The starting design was an antibody Fv whose heavy chain (HC) and light chain (LC) both contacted a Cro/CI family transcriptional regulator from Comamonadaceae, or possibly one domain of that protein. All structures here were computer models of the antibody with its target, and every binding outcome was predicted from them rather than measured.

Target sequence: MKKQDAIDRAGSSAALARILGIAPAAISQWGEQVPSARVWQLQVLKPEWFSQRKPSIVAPDEISRASGSELSHEVSPCR

Starting design: VH: QVQLVQSGAEVKKPGSSVKVSCKASGGTFRSYAISWVRQAPGQGLEWMGSINPIYDVPNYAQKFQGRVTITADESTSTAYMELSSLRSEDTAVYYCARLVRGAFAHWGQGTLVTVSS VL: DIQMTQSPSSVSASVGDRVTITCRASQGVGKYLNWYQQKPGKAPKLLIYAASTLQSGVPSRFSGSGSGTDFTLTISSLQPEDFATYYCQQILLLPTFGQGTKVEIK

Structure prediction before any mutation:
Amino acid sequence: MKKQDAIDRAGSSAALARILGIAPAAISQWGEQVPSARVWQLQVLKPEWFSQRKPSIVAPDEISRASGSELSHEVSPCR
Amino acid sequence: QVQLVQSGAEVKKPGSSVKVSCKASGGTFRSYAISWVRQAPGQGLEWMGSINPIYDVPNYAQKFQGRVTITADESTSTAYMELSSLRSEDTAVYYCARLVRGAFAHWGQGTLVTVSS
Amino acid sequence: DIQMTQSPSSVSASVGDRVTITCRASQGVGKYLNWYQQKPGKAPKLLIYAASTLQSGVPSRFSGSGSGTDFTLTISSLQPEDFATYYCQQILLLPTFGQGTKVEIK
């Protein structure tokens, strides 16, 4: 999981820090990837982030932008 | 219904490696992290690590870092756990478990690995 | 790592007894705590998740309570099939289990 994708889904670096219960400075010290332990934590705290194909590319004003495909629980990219 | 079916029991010598498989059926393999949990005879449960198939990125417990490798093959809906440099204290039942809504709701039947000379 | 400590290590009880098992986390885990039952030779079975939510198919005599660092599993009226080992598990960070509590027939 890319750091920027997680920041985008949370809305900001500060919002991501609040979700994870860490200081915002900790996030700025990450490399390009979310540390694997934090990916686990996000899987527990934000399971909806892990149920959709490539949702990291979707803008904050997400509505029926994926209107050419069905969104359902447990949808995979290979459907 | 979801089923997790593991590979059969193994007898290994110290210093060798073991690779246990966990095949998922009856659900979306990609949507759920697979964890590995072991239990030595008469002992408690010990989480070893996990993988989320979407990101193909494993997590390992500190104790097993450097000895365990967890992988997933989406085409066969199968996760694998490989433990290297085996010792007698690695004798245990190894379970796979699937994370669903913050809990291990589905478990494999367990795989006994015996490490002896 | 978050250490999980269960108490007691074992309990000897009779059918019909109320059994209480406690679990303490070394740091706060919110409500991200699960309880499992395990019988000899079997995989663990999920009983309770999110501290207090009963898993589908689990009898209502099981209940869970607590948040943060202190949690309790209660069996209101022990049945013969409840003799097993019980584990708590935090899942907020990388998962860790308590050491287990064995419930035995008196």

Residues were numbered sequentially along each chain, not by an antibody scheme. In the starting model, target Trp40 lay among HC Trp47, Ser50, Leu99 and Phe104 and LC Ile91, Leu94 and Pro95, and it was hydrogen bonded to the backbone of LC Ile91 and Leu93. On one side, CDR-H2 reached target Phe50 through HC Ile54 and Tyr55, Met1 through Tyr55, and Ser36 through Asn59. On the other, LC Tyr32 rested against target Val44 and Leu45, with LC Ile91 also touching Val44 and LC Leu94 touching Ala37. Each mutant was built on and compared with the best design up to that point, termed the reference, which was initially the starting design.

LC L92K underperformed the reference in silico and was dropped. Leu92, in CDR-L3, had only grazed target Trp40, Gln41 and Leu45, and with lysine in its place the complex could not be modeled reliably. A charged side chain may have been a poor neighbor for this largely nonpolar surface, although there were no new contacts against which to check that idea.

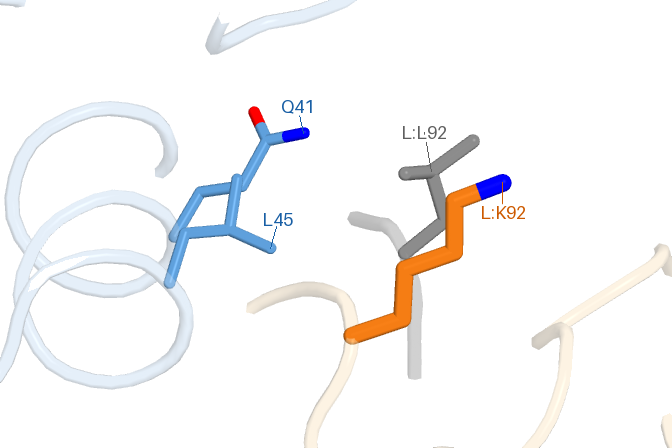
LC L92K beside target Gln41 and Leu45, with the old side chain in gray, the new one in orange and target residues in blue. These views use one predicted model apiece and draw its polar contacts as dashes; the discussion ignores those that don't recur across predictions.

HC S50V + LC Y32S was expected to hurt binding severely, and neither swap was kept. HC Ser50 had touched target Trp40, while the CDR-L1 ring of LC Tyr32 had covered target Val44 and Leu45. The mutant gave no dependable binding mode. Valine could have crowded the tryptophan, and serine was probably too short to cover the two aliphatic residues, but the pairing left it unclear which swap did the damage.

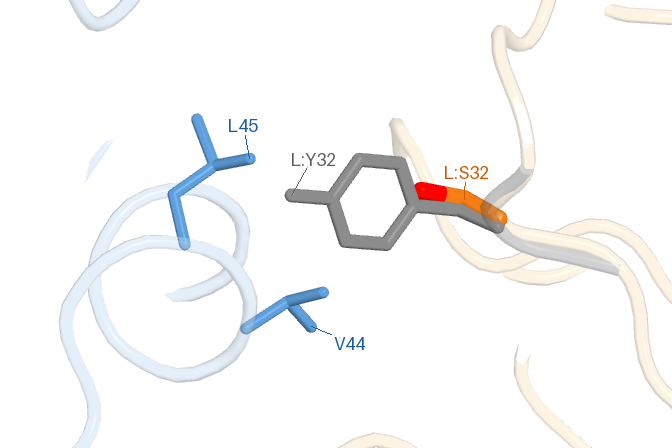
LC Y32S near target Val44 and Leu45, with the mutant superimposed on the earlier design's pose.

HC Y55W + LC Y32W performed about as well as the reference in silico and was not adopted. In place of the tyrosine's contacts with target Met1 and Phe50, HC Trp55 lay against Arg9, Phe50, Lys54 and Pro55 and hydrogen bonded to the backbone of Trp49 and Gln52. LC Trp32 covered target Val44 and Leu45 as before. HC Asn52 gained a hydrogen bond to the target Phe50 backbone and LC Leu92 met target Gln41, but HC Ile54 lost target Phe50 and HC Asn59 lost target Ser36. The larger rings seemed to rearrange the interface without a net gain.

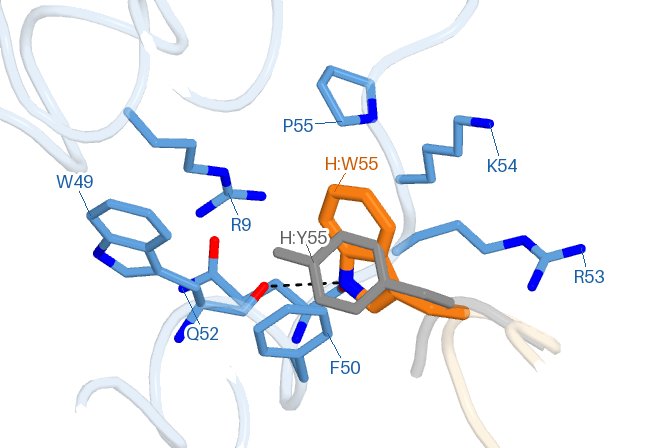
HC Y55W among target Arg9, Trp49, Phe50, Gln52, Lys54 and Pro55, with the old binder superimposed on the new pose.

With HC Y32H, the design outperformed the reference in silico and replaced it. The CDR-H1 tyrosine had made no consistent contact, whereas histidine, whose ring nitrogens can donate or accept hydrogen bonds, formed one with target Glu74. The binder also shifted, bringing HC Val57 against target Ser36 and HC Arg30 close to the like-charged target Arg53. The new bond may have contributed, though its effect could not be separated from that of the shift.

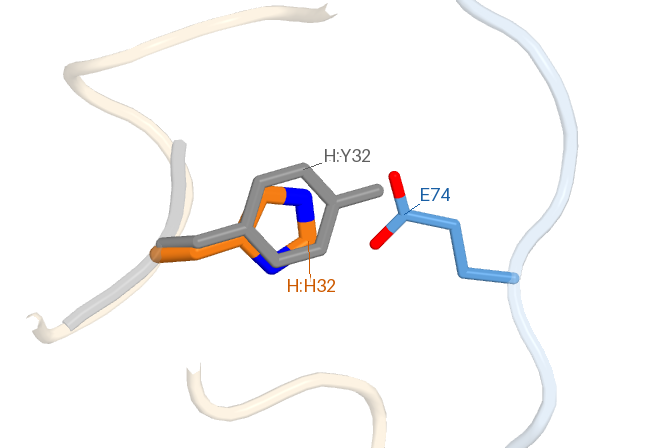
HC Y32H and target Glu74, with the old binder superimposed on the new pose.

HC L99E underperformed by a wide margin in silico and was discarded. Leu99, in CDR-H3, had formed part of the nonpolar wall around target Trp40, and the glutamate mutant could not be placed on the target with confidence. Burying a carboxylate against an indole ring would mean stripping away its water with little in return, a likely reason for the loss.

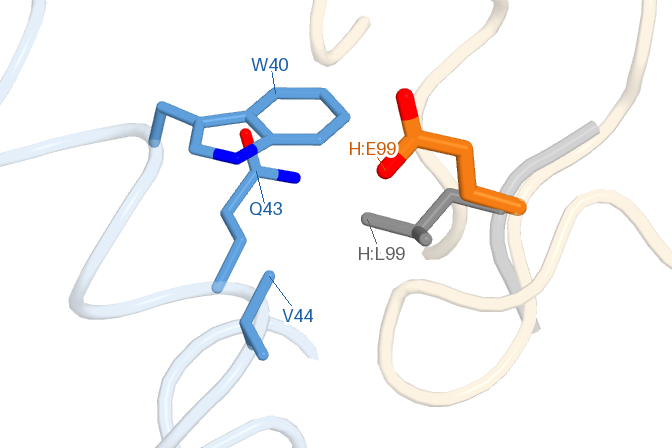
HC L99E near target Trp40, Gln43 and Val44, with the mutant superimposed on the earlier design's pose.

The CDR-H2 swap HC I54T was expected to hurt, so isoleucine stayed. In the reference, Ile54 had leaned on target Phe50, Gln52 and Arg53, but threonine merely brushed Gln52. The pose moved, separating HC Asn52 from target Phe50 and HC Val57 from target Val39. The smaller, more polar side chain apparently offered too little greasy surface to hold this loop against the phenylalanine.

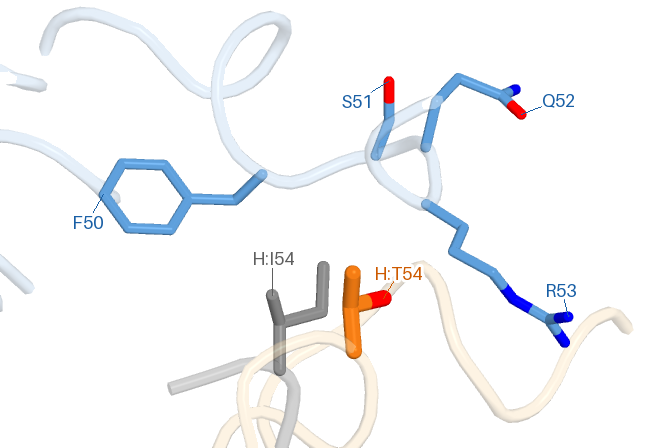
HC I54T beside target Phe50, Ser51, Gln52 and Arg53.

For HC S50R, the mutant fell far below the reference in silico and was set aside. The small serine had fitted directly against target Trp40, and no trustworthy complex emerged with arginine. Arginine can stack on tryptophan when it has room, but here its length and charge were probably too much for an enclosed site.

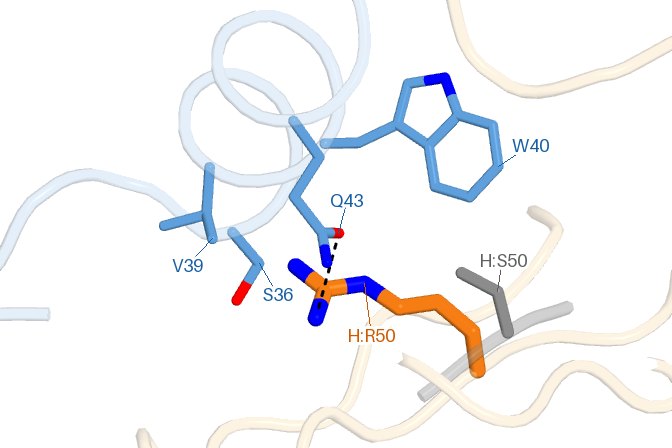
HC S50R near target Ser36, Val39, Trp40 and Gln43.

HC G102F was expected to make little difference and was not carried forward. The CDR-H3 glycine had scarcely reached target Val44, and phenylalanine made a proper nonpolar contact with it. However, the binder shifted, and HC Asn52 and Val57 lost target Phe50 and Val39, respectively. What was gained at CDR-H3 may have been given back at CDR-H2.

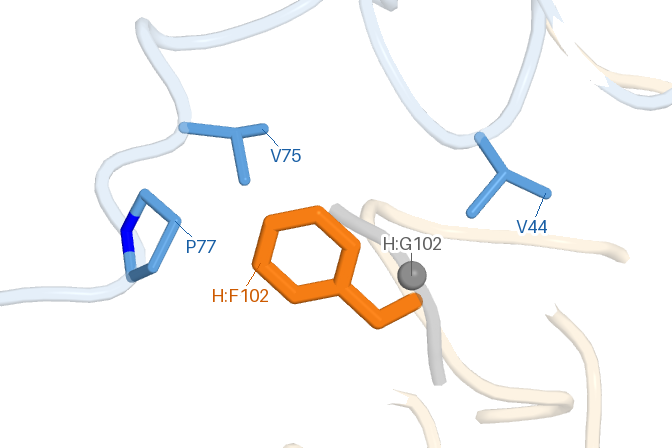
HC G102F with target Val44, Val75 and Pro77.

HC I54F was expected to help and became the reference. Where isoleucine had touched target Phe50, Gln52 and Arg53, phenylalanine lay against Phe50 and Ser51. In the adjusted pose, HC Ser31 hydrogen bonded to the target Phe50 backbone, and HC Arg30 was no longer close to target Arg53. Taken with the threonine mutant, this suggested that the position suited a large hydrophobic side chain, perhaps because an aromatic ring paired well with target Phe50.

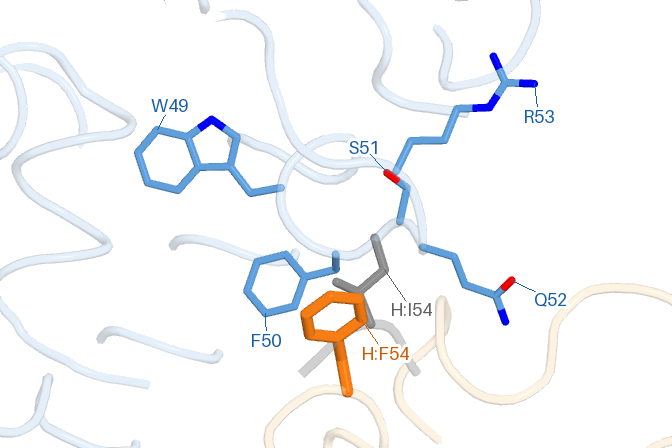
HC I54F beside target Trp49, Phe50, Ser51, Gln52 and Arg53.

The double mutant HC R101K + LC I91V outperformed that reference in silico, and both swaps were retained. HC Arg101 in CDR-H3 had touched target Ser67, whereas lysine found no regular partner. LC Val91, shorter than isoleucine by one carbon, preserved the backbone hydrogen bond to target Trp40 and the contacts with Trp40 and Val44. The contacts did not explain the improvement, and neither swap could be credited alone.

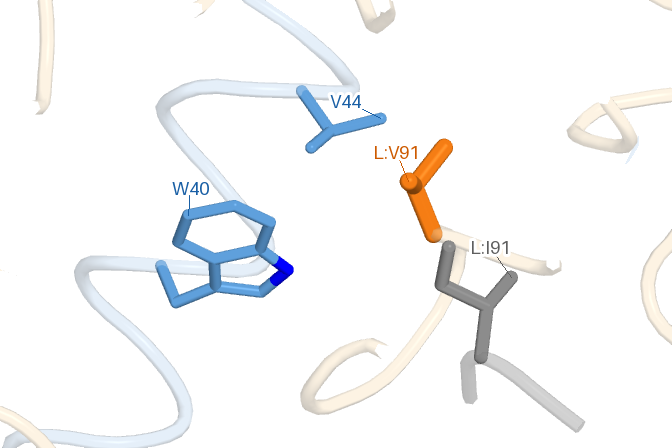
LC I91V against target Trp40 and Val44.

HC Y55F, which removed only a hydroxyl group, underperformed in silico, and tyrosine was kept. Both rings lay against target Met1 and Phe50, so the contacts gave no reason for the difference. A polar group on the ring may have been useful here, which would also fit the tolerance of tryptophan in the earlier double mutant.

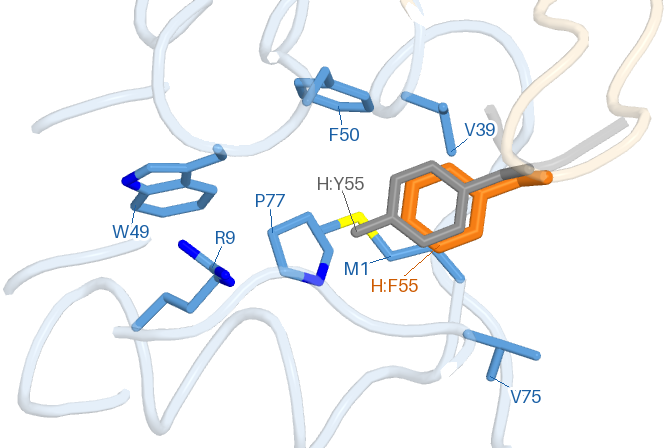
HC Y55F with surrounding target residues, including Met1, Arg9, Trp49 and Phe50.

The swap HC N52T was expected to help binding and entered the reference. Asn52, in CDR-H2, had hydrogen bonded to target Gln43 and touched Phe50. Threonine lacked that bond in this model but sat against both Val39 and Phe50. Its compact, branched side chain and methyl group plausibly matched these nonpolar neighbors better than an amide did.

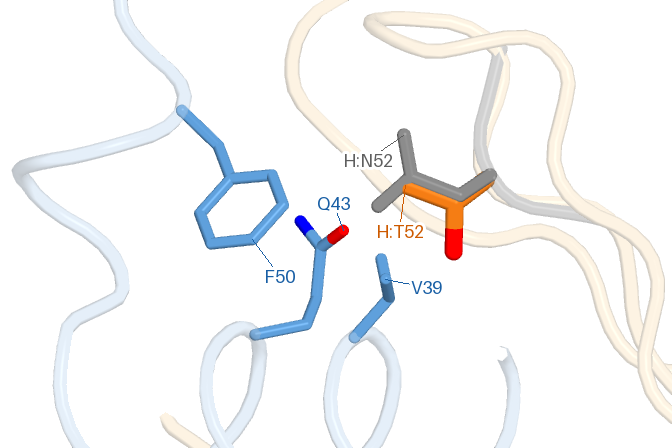
HC N52T among target Val39, Gln43 and Phe50.

LC G30S left predicted binding essentially unchanged and was not taken up. Neither glycine nor serine at this CDR-L1 position engaged the target consistently. A contact between HC Ala33 and target Trp40 appeared elsewhere, without evident benefit. The position was probably too remote for so small a change to matter.

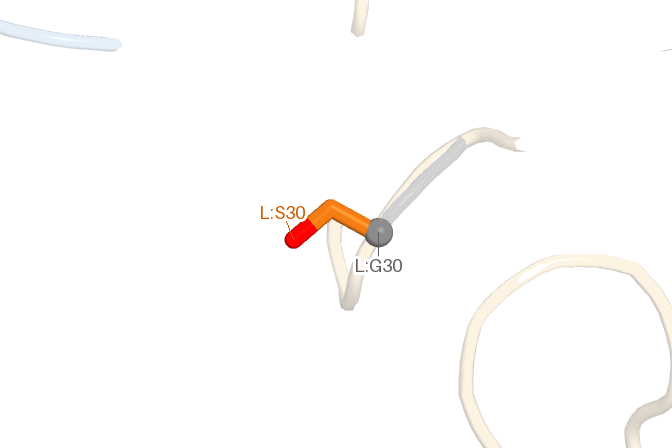
LC G30S, with no target residue near enough to be drawn.

LC P95E was expected to hurt greatly and was rejected. Pro95 had lined the site for target Trp40, and the glutamate mutant yielded no reliable complex. The swap replaced a nonpolar ring with a charge beside the indole, and it removed a backbone constraint that often shapes CDR-L3. Either could have accounted for the result.

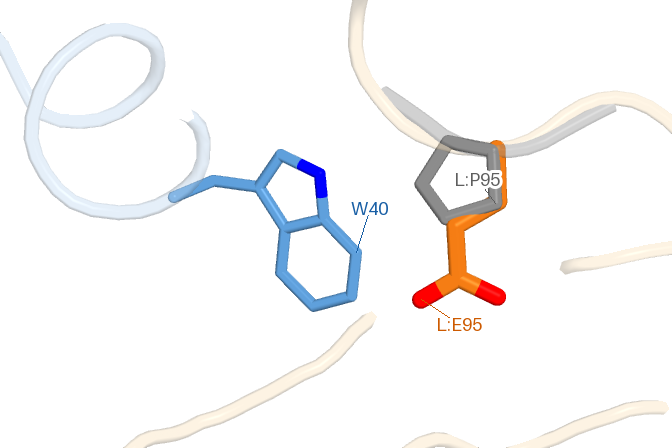
LC P95E and target Trp40, with the mutant superimposed on the earlier design's pose.

HC A33Y + HC S50W heavily underperformed in silico, leaving the reference unchanged. Ala33 in CDR-H1 had touched target Gln43, whereas tyrosine only skimmed target Phe50. HC Trp50 kept the serine's contact with target Trp40 and added Gln43. The binder moved, so that HC Trp47 met target Trp40, HC Tyr55 hydrogen bonded to target Arg9 and LC Leu93 met target Gln41. Meanwhile, HC Ser31 lost its hydrogen bonds to target Gln43 and the Phe50 backbone, and HC Val57 left target Ser36. The added bulk probably pushed the target out of its seat, though the share of each swap was unknown.

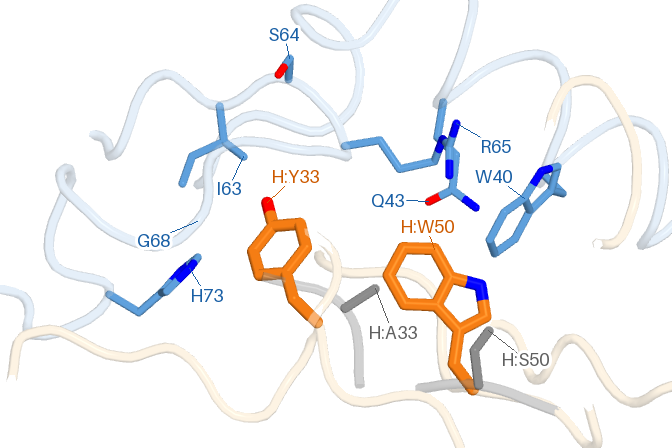
HC A33Y + HC S50W with target residues including Trp40 and Gln43, with the old binder superimposed on the new pose.

HC V100A + LC L93F outperformed the reference in silico, and both swaps were kept. HC position 100 in CDR-H3 had no stable target contact as valine or alanine, and LC Phe93 made the same backbone hydrogen bond to target Trp40 as leucine had. The differences lay nearby: HC Ala33 moved from target Gln43 to Trp40, HC Thr52 met target Gln43, and LC Leu92 settled against target Leu45. The benefit may therefore have been indirect, and it could not be assigned to either swap.

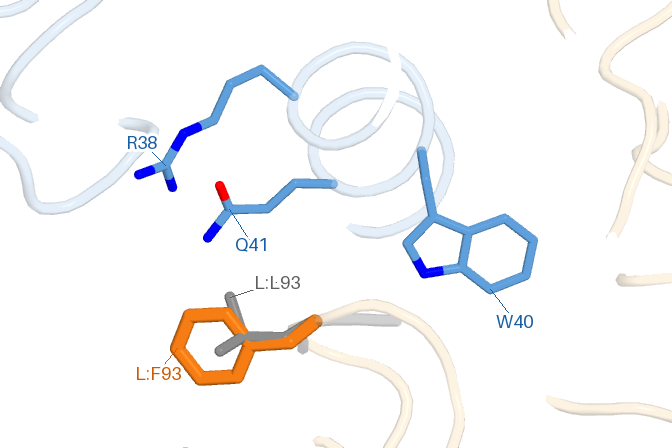
LC L93F near target Arg38, Trp40 and Gln41.

This mutant was the best design overall and far outperformed the starting design in silico, with a confidently modeled interface. It carried HC Y32H + N52T + I54F + V100A + R101K and LC I91V + L93F.

Final design: VH: QVQLVQSGAEVKKPGSSVKVSCKASGGTFRSHAISWVRQAPGQGLEWMGSITPFYDVPNYAQKFQGRVTITADESTSTAYMELSSLRSEDTAVYYCARLAKGAFAHWGQGTLVTVSS VL: DIQMTQSPSSVSASVGDRVTITCRASQGVGKYLNWYQQKPGKAPKLLIYAASTLQSGVPSRFSGSGSGTDFTLTISSLQPEDFATYYCQQVLFLPTFGQGTKVEIK

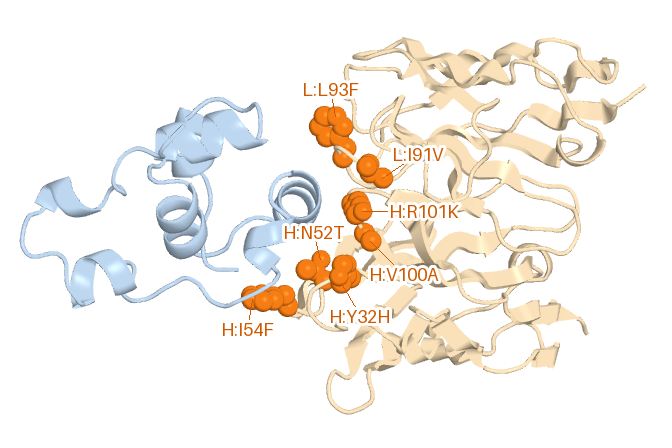
The whole final complex, with the target in pale blue, the binder in pale orange and side chains that differ from the start as orange spheres.

In the final model, HC Thr52 hydrogen bonded to target Gln43, and HC Asn59 to target Ser36 and the backbone of Ser36 and Ala37. The bond from HC His32 to target Glu74 was no longer seen, and HC Arg30 again lay near target Arg53, so neither that bond nor relief of that repulsion appeared to be a lasting feature.

Overall, the predictions favored a snug, uncharged pocket around the helical target residue Trp40. It was formed by small side chains at HC 33 and 50, by nonpolar ones at HC 99 and 104 and LC 91, 94 and 95, and by backbone hydrogen bonds from LC 91 and 93. At target Phe50 they favored a large hydrophobic residue such as phenylalanine at HC 54, tyrosine over phenylalanine at HC 55 and a compact threonine at HC 52, with HC Ser31 supplying hydrogen bonds to target Gln43 and the Phe50 backbone. Target Val44 and Leu45 were covered by an aromatic ring at LC 32 and aliphatic residues at LC 91 and 92. The predictions argued against a small polar residue at HC 54, against added bulk at HC 50, alone or together with HC 33, and above all against charged side chains around target Trp40, at HC 50 or 99 and LC 92 or 95.